Designing a minibinder against GreA

The target is the bacterial transcription elongation factor GreA.

Target sequence: MPDKQFITSEGLEKLKSELNILKTEKRKELADRIQEAKELGDLSENAEYQEAKNEQSFVEGRIVELENLLKNAQIISPSNSTIVQVGSTVETDLNQTIKTFYIVGSNEADPVNGRISNVSPLGQAFLGKRVGENVVVQTPGGELKAKIISIK

Starting binder sequence: SINFKKFIKKIIKEYKKALPFSKRLFRRQVRKARREVEELAKSLGDDSPENLQKIRNEMEVQLLYVWDFLMDRLAVEKALQ

Co-folded model of the target and the binder:
Amino acid sequence: MPDKQFITSEGLEKLKSELNILKTEKRKELADRIQEAKELGDLSENAEYQEAKNEQSFVEGRIVELENLLKNAQIISPSNSTIVQVGSTVETDLNQTIKTFYIVGSNEADPVNGRISNVSPLGQAFLGKRVGENVVVQTPGGELKAKIISIK
Amino acid sequence: SINFKKFIKKIIKEYKKALPFSKRLFRRQVRKARREVEELAKSLGDDSPENLQKIRNEMEVQLLYVWDFLMDRLAVEKALQ
């Protein structure tokens, strides 16, 4: 279990936004639905009441999860850097193709957009490397070599 | 560049359903996806050797992101057991 999670300021704002929506809009919406169901009669056989209570339980669980993530998060401020760190944008030469990797926290990983987790195999191989170094990773398709061109 | 998002999303969905991760299944899906993208490039008239090599390299990078993501998710799931 990771004890701390590194996150960019952008990622932190996304988590804060989700938490705010859950705590203000969604929580209130569910409270209203539960109250309306109570006003309609017998709660023990009311399917709308049970559905709303189930959703409320899910929302409260997500709120606790997000609060724990935010409590344990460490903010990384991207800047010009001599080494790869969380928050870095790394430009590489990969098989004669220029590829950019965004090193992010594990809750921000997005493989479709090239955002790789700091704890994943690629993230771990990139962390601590400098411009001009080769990043070498064993993958199911074989050994990958990517030479770092720049770190932002 | 060729939009690989549709193929990548499909691969992620299939691997999430098939946990725990299987290297053999992943390699098979990689080969299938690569063939499909190369056939698409041929149908669009972009089948020069240089363009096909670019497509292969881009597909390998996108599939690398998928593998990397799935390895991270598998490690999290093991830790939660």

Every structure and every verdict on binding here comes from a computed prediction, with nothing measured.

In round one, Asn57Gln/Val61Leu/Asp72Lys leaves the binder predicted to bind about as well as before. All three substitutions sit on its third helix. Neither version has a reliable placement on GreA, so we have no contacts to interpret. The starting design remains the reference, meaning the best design so far, on which each round builds.

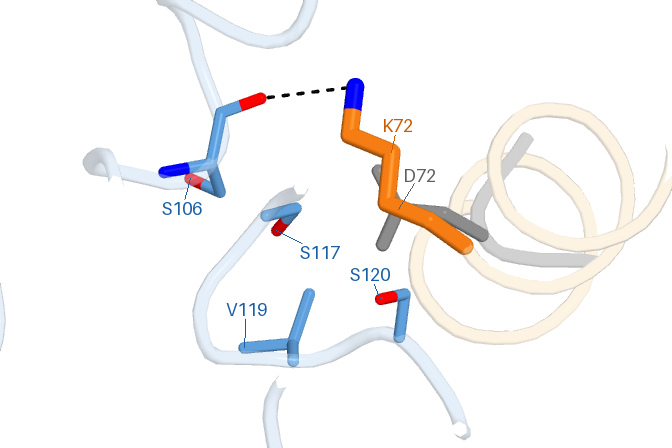
Binder Asp72Lys, with the old side chain gray, the new one orange, and target Ser106, Ser117, Val119 and Ser120 blue. Throughout, dashed lines are the polar contacts of just the one model drawn; only those that persist from model to model count as bonds in the text.

Engineered into the reference in round two, Asp68Tyr/Ala79Glu/Leu80Asp loosens predicted binding. The third helix trades an acid for an aromatic ring and gains two acids near its end. Without a trustworthy pose we cannot say which matters, and we keep none.

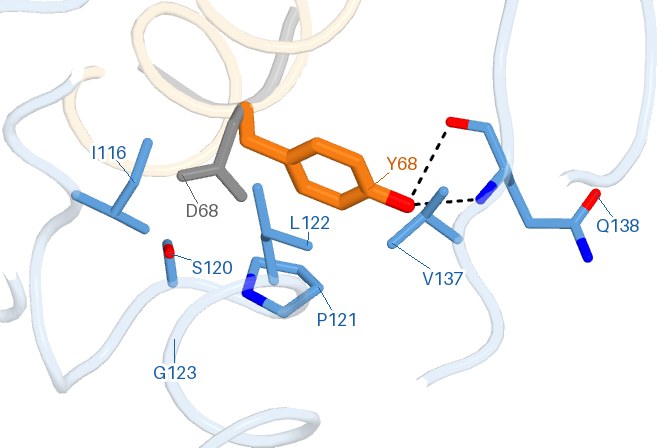
Binder Asp68Tyr with target Ser120, Pro121, Leu122 and their neighbors.

With Lys9Val/Asp68Val introduced in round three, the predicted affinity falls. Charged residues on the first and third helices become valine, which generally suits helices poorly. That might contribute, but the placement is still uncertain. The reference stands.

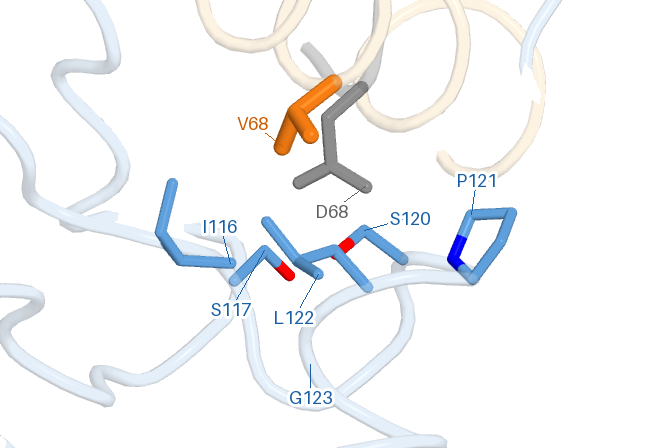
Binder Asp68Val with target residues including Ser117, Ser120 and Leu122.

In round four, Val61Tyr/Trp67Val/Ala79Trp makes computed binding weaker. The third helix loses one aromatic side chain and gains two elsewhere. No dependable contacts explain the result, and we set the variant aside.

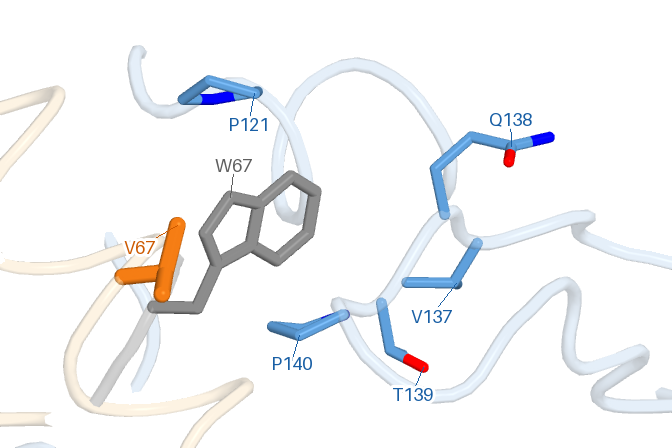
Binder Trp67Val with target Pro121 and the stretch from Val137 to Pro140.

Round five, Leu64Ile/Asp72Tyr/Ala79Arg, leaves the modelled hold on the target about as it was. The third helix becomes more positive, yet the binder still finds no settled position, and the reference is unchanged.

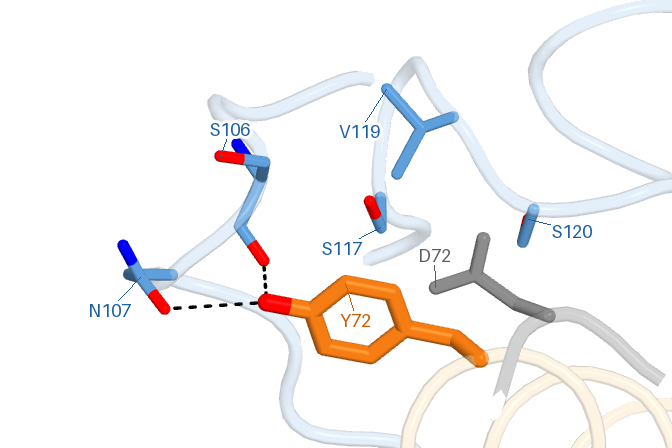
Binder Asp72Tyr with target Ser106, Asn107, Ser117, Val119 and Ser120.

Introduced in round six, Val61Ile/Asp68Met/Phe69Val is a setback for predicted binding and is dropped. Again there are no reliable contacts to read. Notice, though, that every variant replacing binder Asp68 so far does worse.

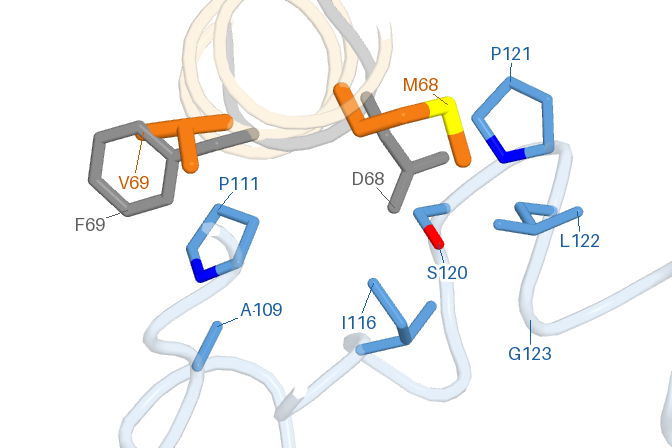
Binder Asp68Met/Phe69Val with target residues including Ala109, Pro111, Ser120 and Leu122.

As for Arg27Asn/Tyr65Phe/Asp72Asn in round seven, the binder ends up predicted to bind far better, and we now have a pose to examine. On the third helix, Phe65 nestles among target Leu94, Lys99, Phe101, Gly114, Ile116 and Leu122. This largely nonpolar patch plausibly prefers a ring without tyrosine's hydroxyl, which is costly to bury unpaired.

Binder Asn72 hydrogen bonds to target Ser117 and the backbone of Ser106. Variants with lysine or tyrosine at 72 bring no gain, so any benefit may lie in the small amide more than in losing the acid. Asn27, on the second helix, has no lasting contact. We cannot divide the credit, and all three enter the new reference.

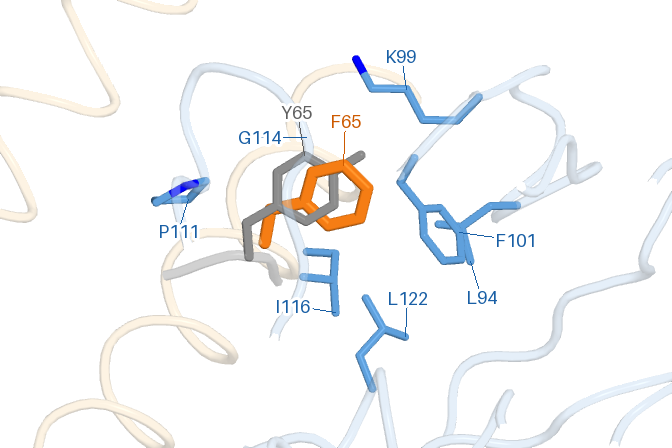
Binder Tyr65Phe with target residues including Leu94, Phe101, Ile116 and Leu122.

Built into that reference in round eight, Phe26His/Asp68Leu/Phe69Leu greatly loosens predicted binding. Beforehand, binder Asp68 hydrogen bonds to target Ser120 and the backbone of Leu122, at the start of a helix, where a carboxylate is typically welcome. Leucine cannot make those bonds. Binder Phe69 rests on target Ala109 and Pro111, while Phe26, on the second helix, has no regular partner. The variant loses its defined pose, perhaps because two adjacent anchors change together, and we discard it.

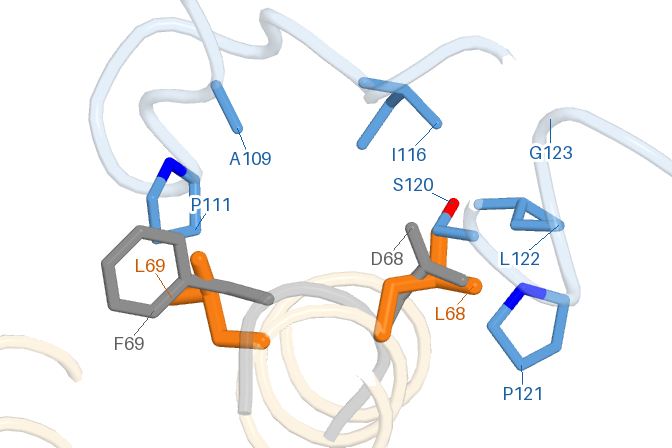
Binder Asp68Leu/Phe69Leu, laid onto the earlier design's pose, with target residues including Ala109, Pro111, Ser120 and Leu122.

With Gly45Pro/Ala75Lys in round nine, the predicted affinity rises. On the third helix, Ala75 makes no consistent contact, whereas the longer lysine lies against target Val119 and hydrogen bonds to its backbone. Binder position 45 is in a loop and engages the target in neither form, though proline may stiffen that loop. Either could help, and both are carried forward.

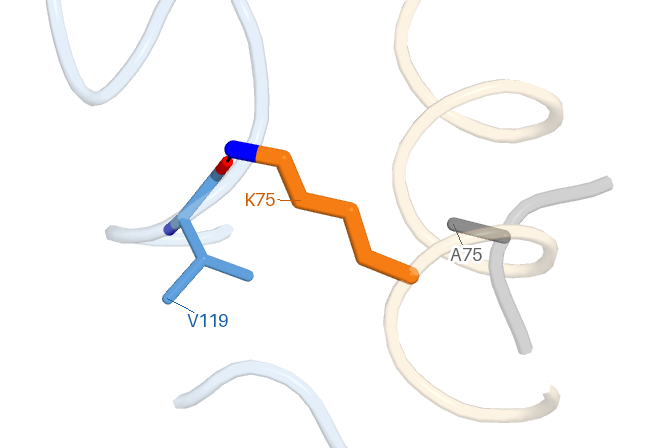
Binder Ala75Lys with target Val119.

In round ten, Asn27Arg makes computed binding much stronger. This restores the starting residue on the second helix, and neither side chain keeps a contact with GreA. Instead the pose shifts: binder Lys5, Ile8 and Lys9 leave target Val112, while binder Ile2 settles against target Gly141, Gly142 and Leu144. The contacts do not tell us why arginine causes this. The result does suggest that the gain in round seven comes from position 65, 72 or both. Arg27 joins the reference.

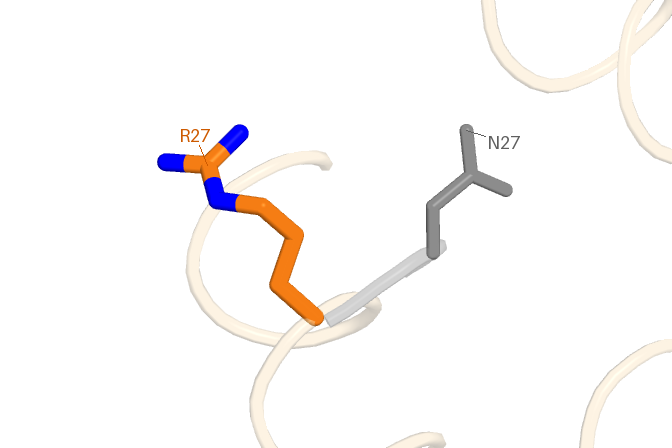
Binder Asn27Arg, with the old binder laid onto the new pose and no target residue near enough to draw.

Round eleven, Lys6Glu/Gln29Val/Leu64Trp, leaves the modelled hold far looser. On the third helix, Leu64 fits among target Leu94, Leu122, Val137 and Leu144. Tryptophan keeps only Leu144 of these and turns to target Asn95 and Thr139, hydrogen bonding to the latter, which suggests it is too large for the hollow. On the second helix, valine forfeits the hydrogen bonds from Gln29 to target Asp110 and the Val112 backbone. On the first, position 6 loses a glancing touch on target Pro140. The binder also slips back to its earlier contacts with target Val112, releasing its own Ile2. Any of the three may be responsible, and none is kept.

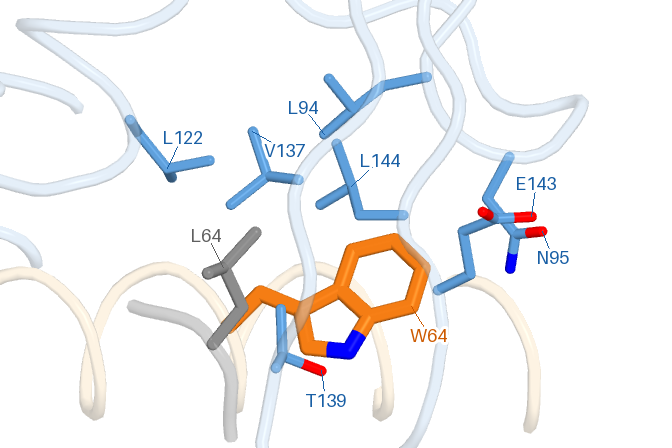
Binder Leu64Trp with target residues including Leu94, Asn95, Leu122, Thr139 and Leu144.

Introduced in round twelve, Ile2Val/Val76Glu/Leu80Ile is a roughly neutral change for predicted binding. In the binder's opening loop, valine retains the partners of Ile2. Late in the third helix, Glu76 puts a negative charge beside target Glu65, and Ile80 only grazes that residue, where leucine rests on it and on target Asn68. Hydrogen bonds to the target backbone at Val112 and Val119 also go, while binder Lys6 closes on target Pro140. These edges appear forgiving, but the reference stays.

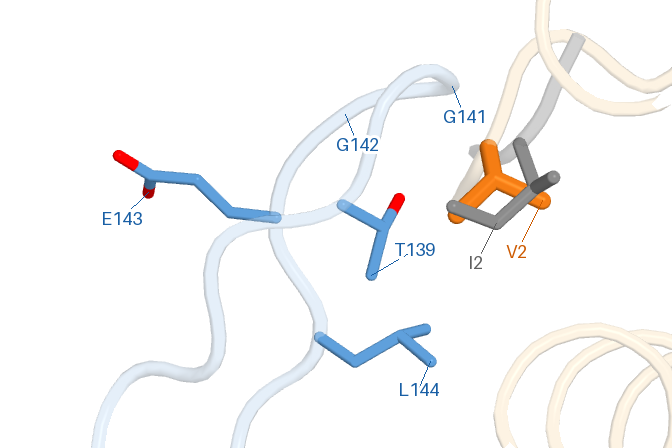
Binder Ile2Val with target residues including Gly141, Gly142 and Leu144.

As for Lys10Gln/Arg24Tyr/Asp68Gly in round thirteen, the binder is predicted to bind worse. On the first helix, glutamine still leans on target Pro140, as lysine does. On the second, tyrosine gives up the salt bridge from Arg24 to target Glu55 and the contact with target Phe58. Glycine at 68 loses the aspartate's hydrogen bonds and merely brushes target Ser120 and Pro121. Both losses are plausible causes, and we retain the reference.

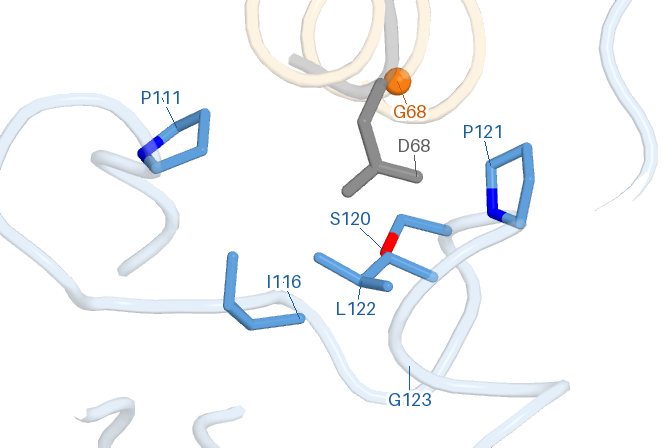
Binder Asp68Gly with target residues including Ser120, Pro121 and Leu122.

Engineered into the reference in round fourteen, Glu36Tyr/Val61Leu/Leu80Ile roughly preserves predicted binding. Binder Leu61 keeps valine's contacts with target Leu94, Asn95 and Lys99 and adds Thr97, but binder Gln29, Leu64 and Phe65 each give up some contact, possibly offsetting that. Position 36, on the second helix, skims target Val112 either way, and Ile80 keeps leucine's partners. Nothing is carried forward.

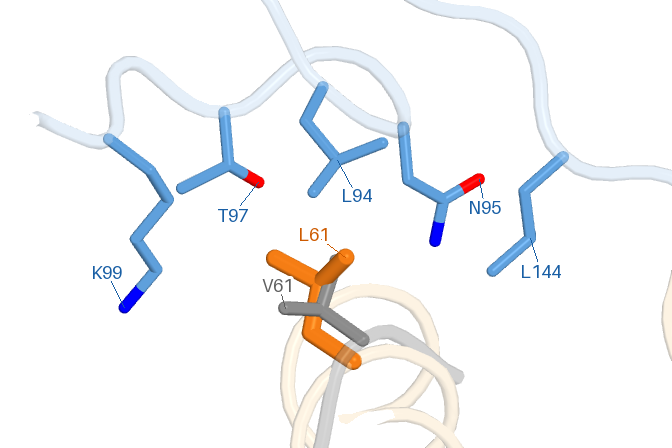
Binder Val61Leu with target Leu94, Asn95, Thr97, Lys99 and Leu144.

With Val76His in round fifteen, the predicted affinity holds about steady. On the third helix, valine simply rests against target Glu65, while histidine also hydrogen bonds to it and reaches target Leu69. A bond at the rim may do little more than replace bonds to water. We keep valine.

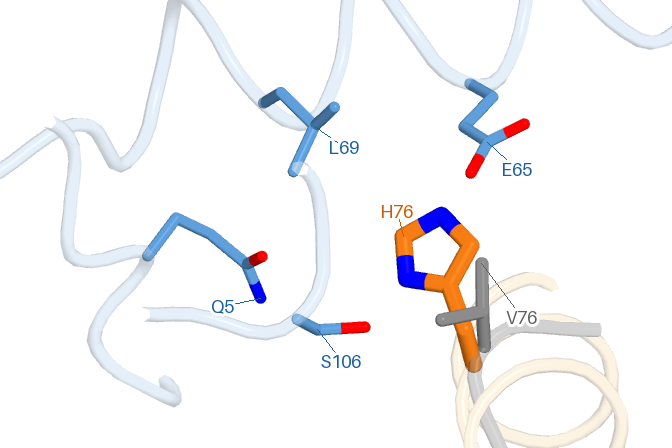
Binder Val76His with target Gln5, Glu65, Leu69 and Ser106.

In round sixteen, Phe65Tyr/Trp67Leu/Asn72Ser makes computed binding much weaker. All three lie on the third helix. Tyr65 loses phenylalanine's contacts with target Leu94 and Lys99. Binder Trp67 spans target Pro121, Thr139 and Pro140, but leucine reaches only Pro140. The shorter Ser72 lacks asparagine's hydrogen bonds to target Ser106 and Ser117. This fits our reading of round seven, though no single cause is isolated, and the variant is dropped.

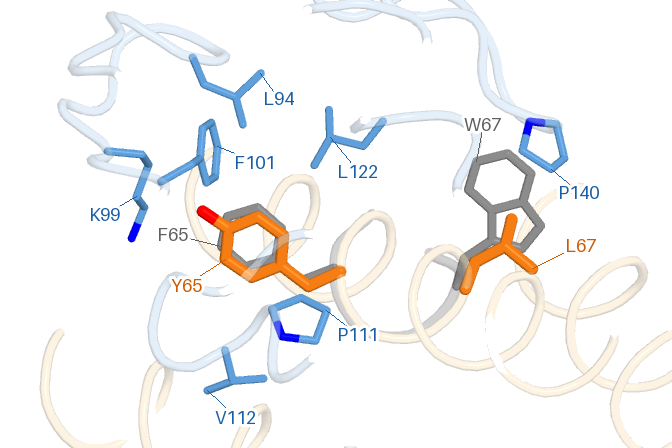
Binder Phe65Tyr/Trp67Leu with target residues including Leu94, Lys99, Phe101 and Pro140.

The best design overall is therefore the one from round ten. It carries Gly45Pro/Tyr65Phe/Asp72Asn/Ala75Lys, has a confidently modelled interface, and is predicted to bind far better than the start.

Final binder sequence: SINFKKFIKKIIKEYKKALPFSKRLFRRQVRKARREVEELAKSLPDDSPENLQKIRNEMEVQLLFVWDFLMNRLKVEKALQ

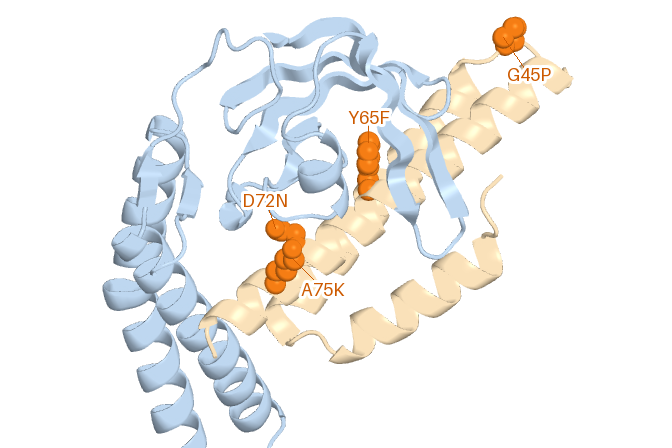
The whole final complex, with the target pale blue, the binder pale orange, and side chains that differ from the start as orange spheres.

So what does GreA want from a binder? The predictions favor a third helix with closely fitted nonpolar side chains: Leu64 and Phe65 on the patch around target Leu94 and Leu122, and the rings of Trp67 and Phe69 against target prolines. Alongside these, they favor polar groups that reach the target backbone, namely binder Asp68, Asn72 and Lys75. The second helix adds support, with Arg24 pairing with target Glu55, and Gln29 and Lys32 with target Asp110. Arginine is strongly preferred to asparagine at binder position 27, despite having no steady contact.

Most of this evidence comes from grouped substitutions, so it points to likely causes only. Binder positions 2, 36, 76 and 80 appear tolerant of some change, and 61 accepts leucine. The predictions argue against great bulk at 64, a hydroxyl on the ring at 65, smaller side chains at 67, 69 and 72, and, most consistently, replacing the aspartate at 68.